# Mutating a nanobody against Salmonella DagR

The starting design is a 118-residue nanobody (VHH) set against the PTS EIIA type-4 domain of DagR, a transcriptional regulatory protein from Salmonella typhimurium. It meets a largely helical surface with its CDR2 and CDR3 loops and part of its framework.

Target sequence: DCGVILIAHGATTATSQAQYVNRVLERELFSAIDMPFEQSVHDTLETLTQMIQTRQYRRLILLVDIGSLIHFGSTISKLFQIDVLLMPNITLTSLLEVGLDLSYETSDLPQLTALLQSKNIPCQLCTPQQENGGKVL

Starting binder sequence: EVQLVESGGGLVQPGGSLTLSCAASGFTFSINAIAWYRQAPGKKRELVAGVFPEGKRIYMDSVKGRFTISRDNAKNSVYLQMNSLRAEDTAVYYCAALNFKREPDFYWGQGTLVTVSS

A model of the two together, with the target as the first chain:
Amino acid sequence: DCGVILIAHGATTATSQAQYVNRVLERELFSAIDMPFEQSVHDTLETLTQMIQTRQYRRLILLVDIGSLIHFGSTISKLFQIDVLLMPNITLTSLLEVGLDLSYETSDLPQLTALLQSKNIPCQLCTPQQENGGKVL
Amino acid sequence: EVQLVESGGGLVQPGGSLTLSCAASGFTFSINAIAWYRQAPGKKRELVAGVFPEGKRIYMDSVKGRFTISRDNAKNSVYLQMNSLRAEDTAVYYCAALNFKREPDFYWGQGTLVTVSS
Repeated sequence: DCGVILIAHGATTATSQAQYVNRVLERELFSAIDMPFEQSVHDTLETLTQMIQTRQYRRLILLVDIGSLIHFGSTISKLFQIDVLLMPNITLTSLLEVGLDLSYETSDLPQLTALLQSKNIPCQLCTPQQENGGKVL
Repeated sequence: EVQLVESGGGLVQPGGSLTLSCAASGFTFSINAIAWYRQAPGKKRELVAGVFPEGKRIYMDSVKGRFTISRDNAKNSVYLQMNSLRAEDTAVYYCAALNFKREPDFYWGQGTLVTVSS
């Protein structure tokens, strides 16, 4: 199905924000991955991939607080061969605003992307693509 | 030049076993995640198993307990041990490499056919 996952720096930052917004929305919409100081980008990516695998998501909305994580969208899209809507630079205020839009529309990521972009909300739809890797002479 | 070459496919009876191999060259193997995908006729290509540079392995539910992925960084090779094969495992199997750096590169092999039939 469609996953909605927030990744944020800090020991409980993503968890706390997701819990708050889920309570405001009265829905269990957001899942969270915290990036404490000692956790590397690679450890975080592993946690993300485990969550996607376990829950068998077929689409993903991925919200990240710092732009250095923007490549996670394309990476996950290619690894799992699913569409990923990446939303960078999320803050608590923007998370609440976006959460209302996500409460009503997660079934069509291209349409949702167009809607968010029409509101000048930064986002990027990442899709799987095949590249020339195993070249035959 | 980047190359991923699969081998080990063939015809096998249900319940049988095969080991697929993927030999890599032309890139820094040890920092890439390597994954096996499969595509059956008329179906979408799907992730089967993956192994991260640090050794963590992931498997799709339909193959857990039957397939084992492993990597040998010294030989730039990844293996997929397939046991208890079923007819639904029939597919072309592809090896792929994914670099998790700032802008990930994604490379495919040409595939090796596995047919599970009586």

Residues are numbered sequentially along each chain, not by an antibody scheme. In the binder's framework, Tyr37 hydrogen-bonds to the backbone of target Lys78 and Leu79, and Leu47 rests on target Phe80. CDR2 lies beside target Glu46 and Gln53, while CDR3 gathers around target Thr75 and Lys78.

All structures and effects on binding here are computed predictions, plausible but unmeasured.

## E54S/F106T

Binder Glu54 in CDR2 has no steady partner, and Phe106 in CDR3 lies against target Lys78. With E54S/F106T, would the complex be more or less stable?

It is predicted to be about equally stable, so the starting design remains the current lead. The pose shifts, Ser54 hydrogen-bonds to target Glu46, and Thr106 only grazes Lys78. Binder Arg45 gains a hydrogen bond to the backbone of target Leu137, and binder Lys56 bonds to target Gln50 and the Glu46 backbone. These gains may offset the lost packing.

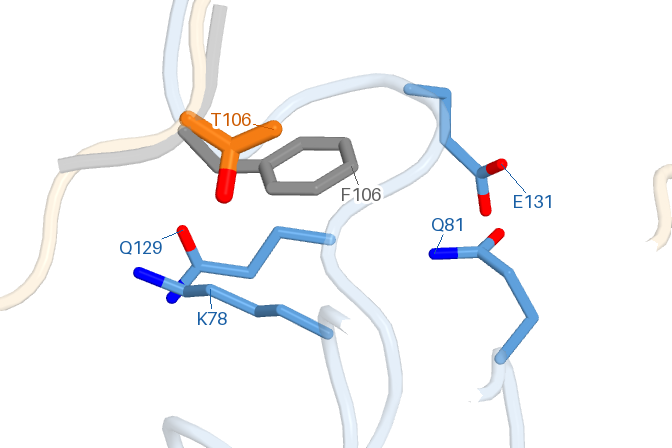
F106T beside target Lys78, Gln81, Gln129 and Glu131, with the old side chain gray, the new one orange and target residues blue. Here and below, any dashes link polar atoms that lie close in one sampled model; only those that persist from model to model count as bonds in the text.

## L98D/P104R

In CDR3, Leu98 contacts target Lys78, while Pro104 sits on target Thr75 and hydrogen-bonds to Lys78 through its backbone. Is L98D/P104R affinity-enhancing, affinity-reducing or affinity-neutral?

It is predicted to be affinity-reducing, and the binder cannot be placed reliably. Putting charges at nonpolar contacts and giving up proline's rigidity could each be responsible.

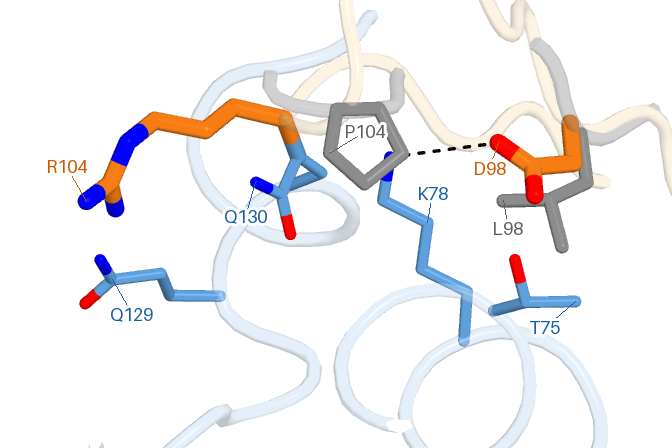
L98D/P104R with target Thr75, Lys78, Gln129 and Gln130, the old binder laid onto the new pose.

## K101L/Y107Q

CDR3's Lys101 brushes target His71, and its Tyr107 lies against target Gly133. Would ordering K101L/Y107Q give a better binder than the current lead?

No, a worse binder is expected. Its placement is uncertain, so contacts cannot show whether losing the charge or the aromatic ring matters more.

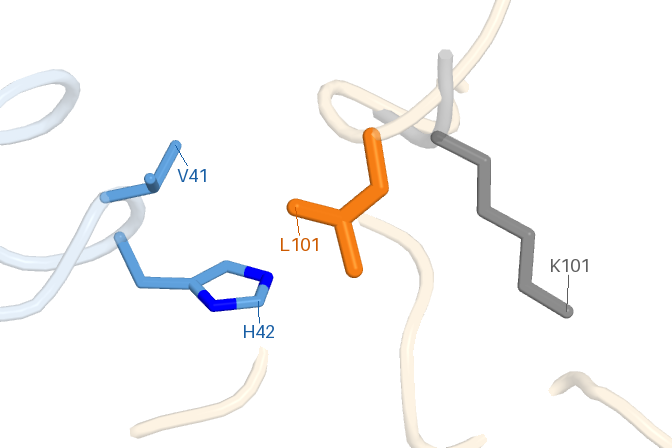
K101L with target Val41 and His42.

## F52H/P104Q

Phe52 in CDR2 lightly touches target Glu46, Thr49 and Leu79, while binder Pro104 meets target Thr75 and Lys78. Does the F52H/P104Q variant gain or lose affinity?

It loses predicted affinity, and no dependable arrangement emerges. Histidine is more polar than phenylalanine, and glutamine frees a backbone that proline restrains, so either could unsettle the fit.

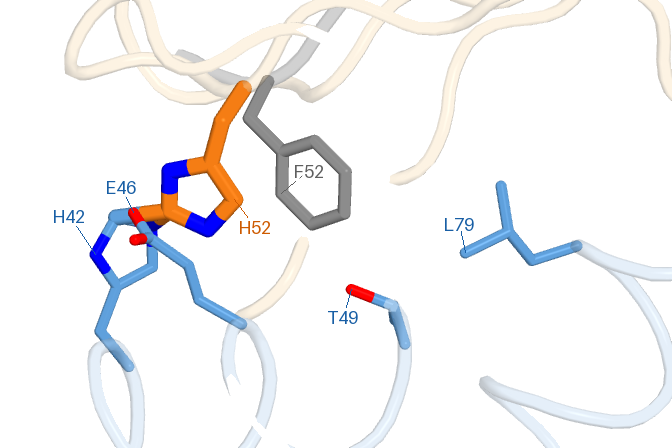
F52H with target His42, Glu46, Thr49 and Leu79.

## I58N/Y107L

Ile58 in CDR2 skims target Gln50 and Gln53, and binder Tyr107 covers target Gly133. Is I58N/Y107L a stronger binder than the current lead?

No, it is modelled as weaker, with its position unresolved. Replacing a hydrophobic side chain with an amide may hurt, but that effect cannot be separated from losing the tyrosine.

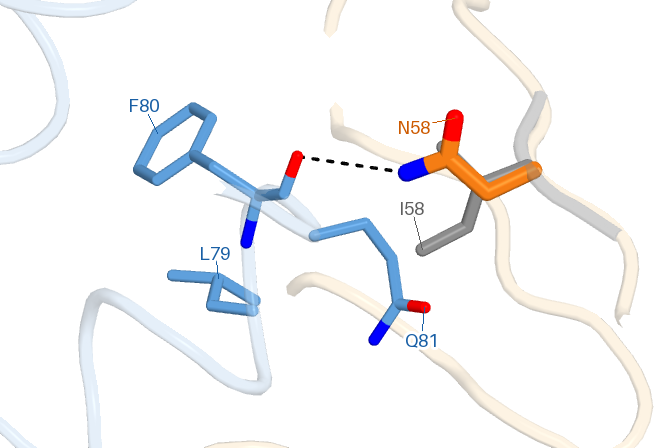
I58N with target Leu79, Phe80 and Gln81, the old binder superposed on the new pose.

## L98V/R102Q

Binder Leu98 leans on target Lys78, and Arg102, also in CDR3, just reaches target His71. Could L98V/R102Q cost the binder some grip?

Yes, the predicted grip loosens, leaving no trustworthy pose. Valine stays nonpolar but may be too short to replace leucine, though removing arginine could matter too.

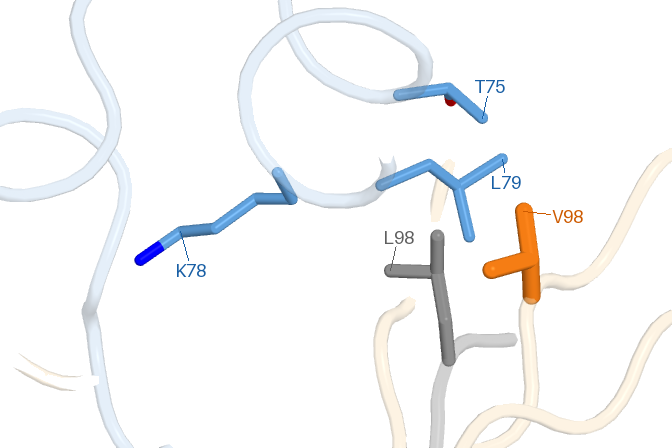
L98V with target Thr75, Lys78 and Leu79.

## F100G/R102K

Phe100 in CDR3 rests against target Leu45 and Thr75, while binder Arg102 grazes target His71. Would F100G/R102K make the complex more or less stable?

The computed complex is less stable, and its geometry is doubtful. Lysine preserves the positive charge, whereas glycine removes a side chain and may leave the loop too flexible. Neither mutation is tested alone.

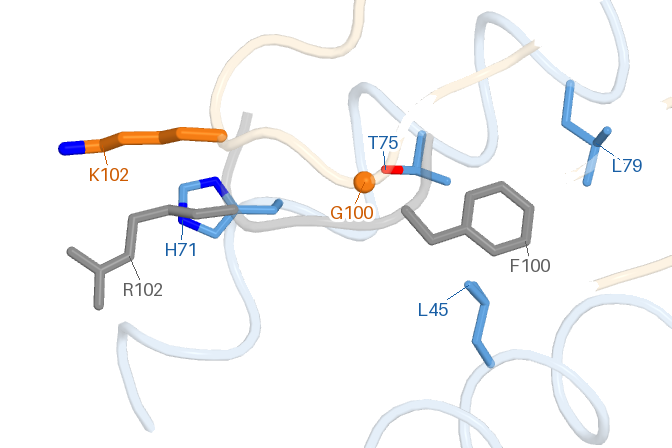
F100G/R102K with target Leu45, His71, Thr75 and Leu79.

## E54R/L98N

Binder Glu54 makes no lasting contact, and binder Leu98 lies against target Lys78. Does E54R/L98N enhance affinity, reduce it or leave it alone?

It reduces predicted affinity, and the new contacts cannot be trusted. Arginine might seem suited to the acidic target Glu46, but its bulk, or the loss of leucine's nonpolar surface, may outweigh any attraction.

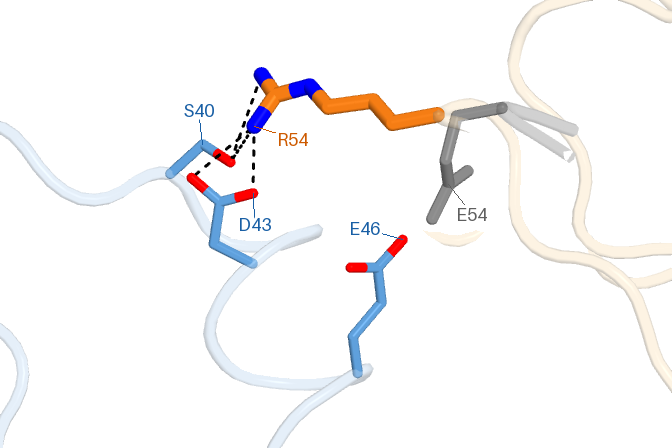
E54R with target Ser40, Asp43 and Glu46.

## F106E/Y107N

The binder's neighbouring rings, Phe106 and Tyr107, contact target Lys78 and Gly133 respectively. Would ordering F106E/Y107N provide a better binder?

No, the prediction is a worse binder without a settled pose, and the starting design stays the current lead. Glutamate could in principle pair with lysine, but removing both rings together may sacrifice too much packing.

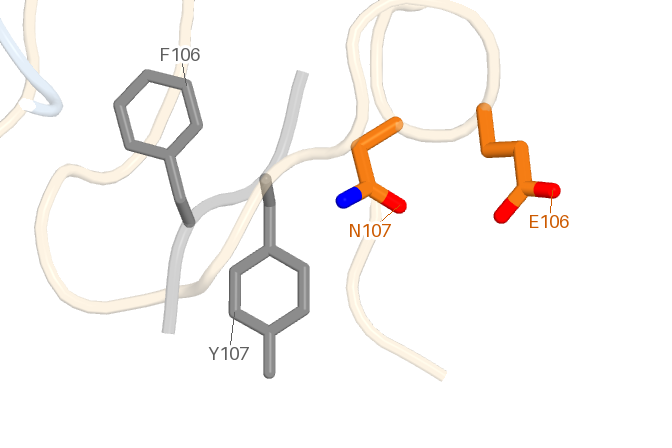
F106E/Y107N with the old binder laid onto the new pose and no target residue near enough to draw.

## E54S/E103P

Neither Glu54 in CDR2 nor Glu103 in CDR3 holds a steady target contact. Does E54S/E103P gain or lose affinity?

It gains predicted affinity and becomes the current lead. The pose shifts, with Ser54 hydrogen-bonding to target Glu46 and Pro103 settling against target His71. Serine plausibly replaces a repelling charge with a hydrogen-bond donor, while proline may stiffen CDR3. E54S brings no net gain alongside F106T, so the accompanying mutation appears to matter.

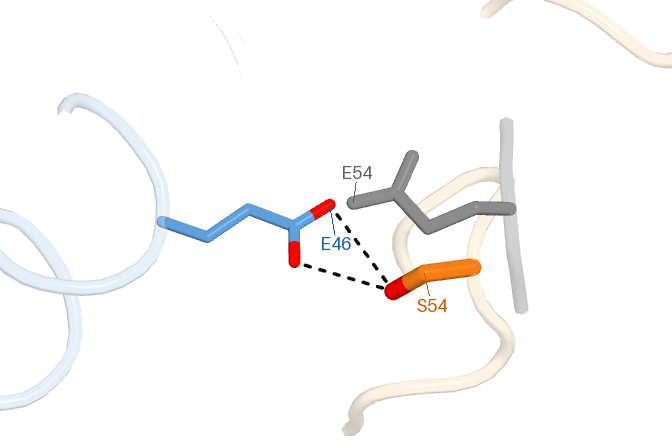
E54S with target Glu46.

## K56F

In the current lead, Lys56 of CDR2 lies against target Gln50. Is the K56F variant a stronger binder?

Yes, it is predicted to be stronger and is carried forward. Phe56 spreads across target Glu46, Thr49 and Gln50, on neighbouring helical turns. These polar residues also expose carbon atoms, which a broad nonpolar side chain probably covers better than lysine does.

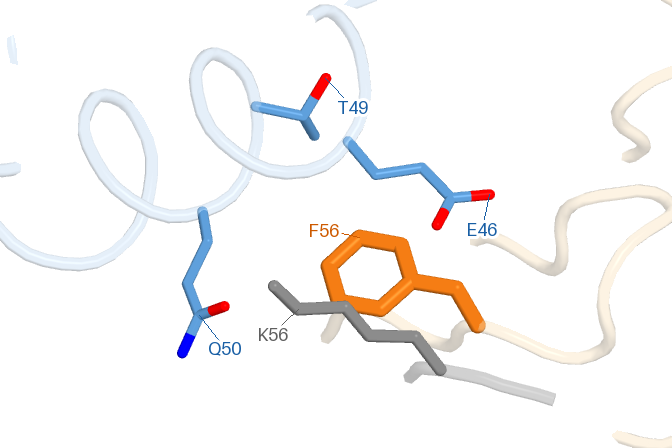
K56F with target Glu46, Thr49 and Gln50.

## F52H/R102N

Binder Phe52 now sits against target Glu46 and Thr49, and binder Arg102 against target His71. Could F52H/R102N cost some grip?

Yes, the modelled grip loosens greatly, and the variant is dropped. No reliable placement remains. Both variants containing F52H fare poorly, suggesting a preference for phenylalanine, but so does every variant that replaces Arg102, and neither change is isolated.

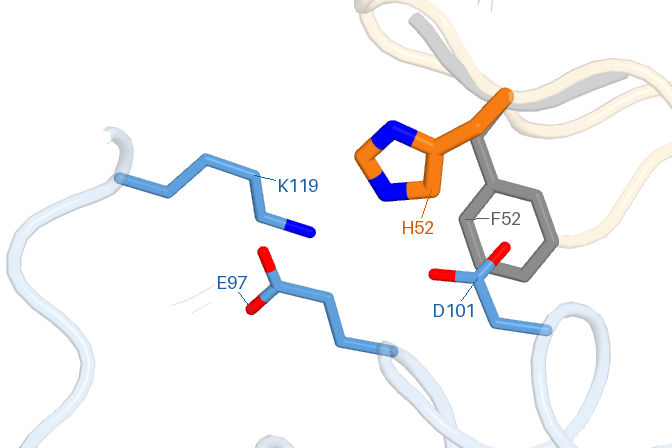
F52H with target Glu97, Asp101 and Lys119, the old binder overlaid on the new pose.

## F56M/K101D

Binder Phe56 covers target Glu46, Thr49 and Gln50, while binder Lys101 now has no steady partner. With F56M/K101D, would the complex be more or less stable?

It is predicted to be more stable, and this variant becomes the current lead. Met56 covers the same residues, and Asp101 finds no lasting contact. Binder Pro104 trades target Ser74 for His71, and binder Phe106 gains target Leu79. Flexible methionine may fit the helix better, or the charge reversal may adjust CDR3, but the contacts do not decide between them.

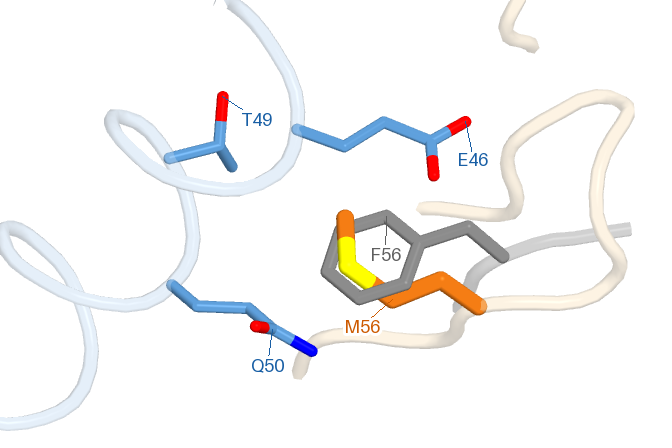
F56M with target Glu46, Thr49 and Gln50.

## A33I/F106N

Ala33 in CDR1 has no consistent contact, while binder Phe106 rests on target Lys78 and Leu79. Is A33I/F106N affinity-enhancing, affinity-reducing or affinity-neutral?

It is computed to be slightly affinity-enhancing, and both mutations are kept. Ile33 brushes target Leu45, Thr75 and Leu79, and Asn106 meets target Lys78 and Gln129. Binder Leu98 and Pro104 regain contact with target Lys78 and Ser74, respectively. Isoleucine may fill a little spare space, and position 106 apparently can do without a ring here.

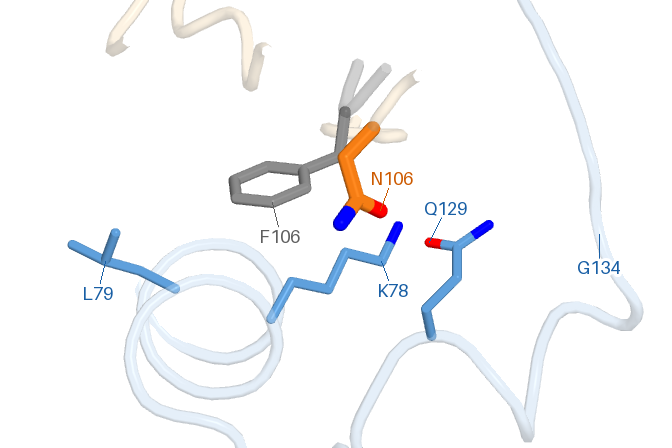
F106N with target Lys78, Leu79, Gln129 and Gly134.

## F100S

Binder Phe100 now lies against target His42 and Leu45. Would ordering F100S give a better binder than the current lead?

Yes, a better binder is predicted, and it takes over as the current lead. Ser100 hydrogen-bonds to target His42, which seems to suit this site better than aromatic packing. Glycine, present in the poorer F100G/R102K variant, has no hydroxyl to offer, so smallness alone is probably not the explanation.

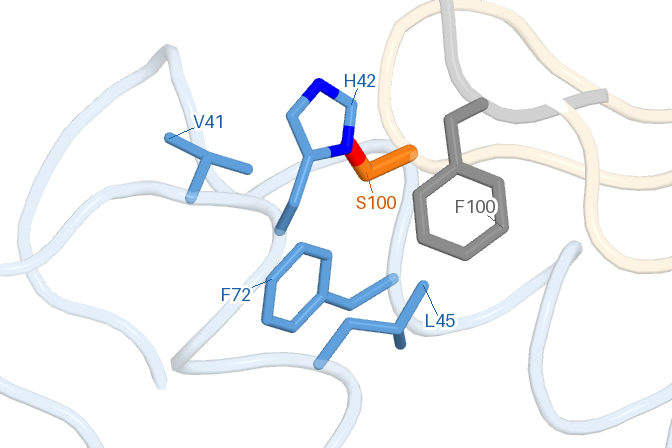
F100S with target Val41, His42, Leu45 and Phe72.

## A96D/Y107N

Ala96 at the base of CDR3 just reaches target Lys78, and binder Tyr107 now rests on target Gly134. Does A96D/Y107N gain or lose affinity?

Neither: predicted affinity is about unchanged, and the current lead stays. Asp96 forms a salt bridge with target Lys78, and Asn107 both touches and hydrogen-bonds to target Lys135. Binder Gln39 and Arg45 bond to the backbone of target Gly133, which binder Tyr94 also contacts, while binder Ile58 loses target Phe80. That loss and the cost of stripping water from polar groups may cancel the gains.

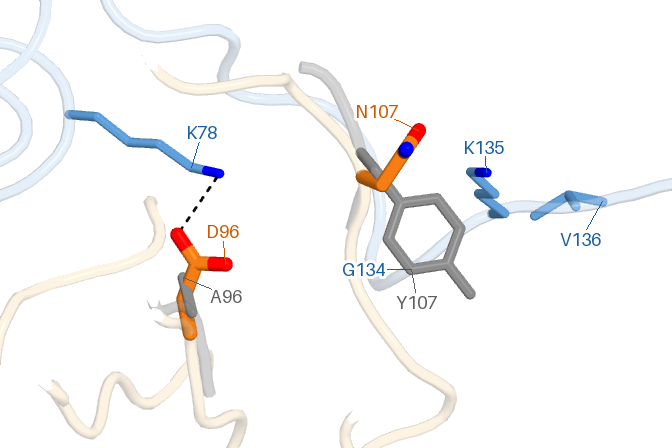
A96D/Y107N with target Lys78, Gly134, Lys135 and Val136.

## The resulting design

The best design overall carries A33I/E54S/K56M/F100S/K101D/E103P/F106N. It ranks far above the start in predicted binding, and its interface is modelled with confidence.

Final binder sequence: EVQLVESGGGLVQPGGSLTLSCAASGFTFSINIIAWYRQAPGKKRELVAGVFPSGMRIYMDSVKGRFTISRDNAKNSVYLQMNSLRAEDTAVYYCAALNSDRPPDNYWGQGTLVTVSS

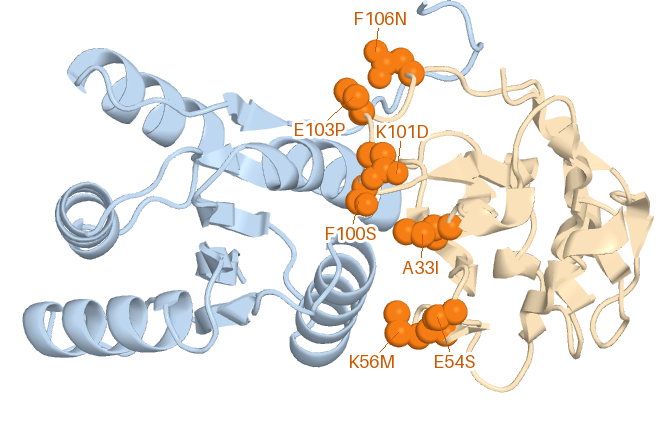
The whole final complex, with the target pale blue, the binder pale orange and side chains that differ from the start as orange spheres.

## What this target wants from a binder

Around target Lys78, Leu79 and Phe80, the predictions favor aromatic and nonpolar cover from binder Tyr37, Leu47, Ile58, Leu98, Pro104 and Trp108. Tyr37 adds hydrogen bonding to the target backbone, and binder Asp105 forms a salt bridge with Lys78.

Along the target helix from His42 to Gln53, they favor phenylalanine at binder position 52 and methionine or phenylalanine at 56. Small hydroxyl side chains at 54 and 100 supply hydrogen bonds to target Glu46 and His42. Proline at binder position 103, tested only together with Ser54, appears to suit target His71.

The predictions discourage polar replacements at binder positions 52, 58 and 98, shortening Leu98, glycine at 100, and replacing Arg102 or Pro104, although all these warnings come from paired mutations. Tyr107 is also best kept, since no variant replacing it comes out ahead. Extra polar contacts do not by themselves improve predicted binding, so each should be weighed against the packing it displaces.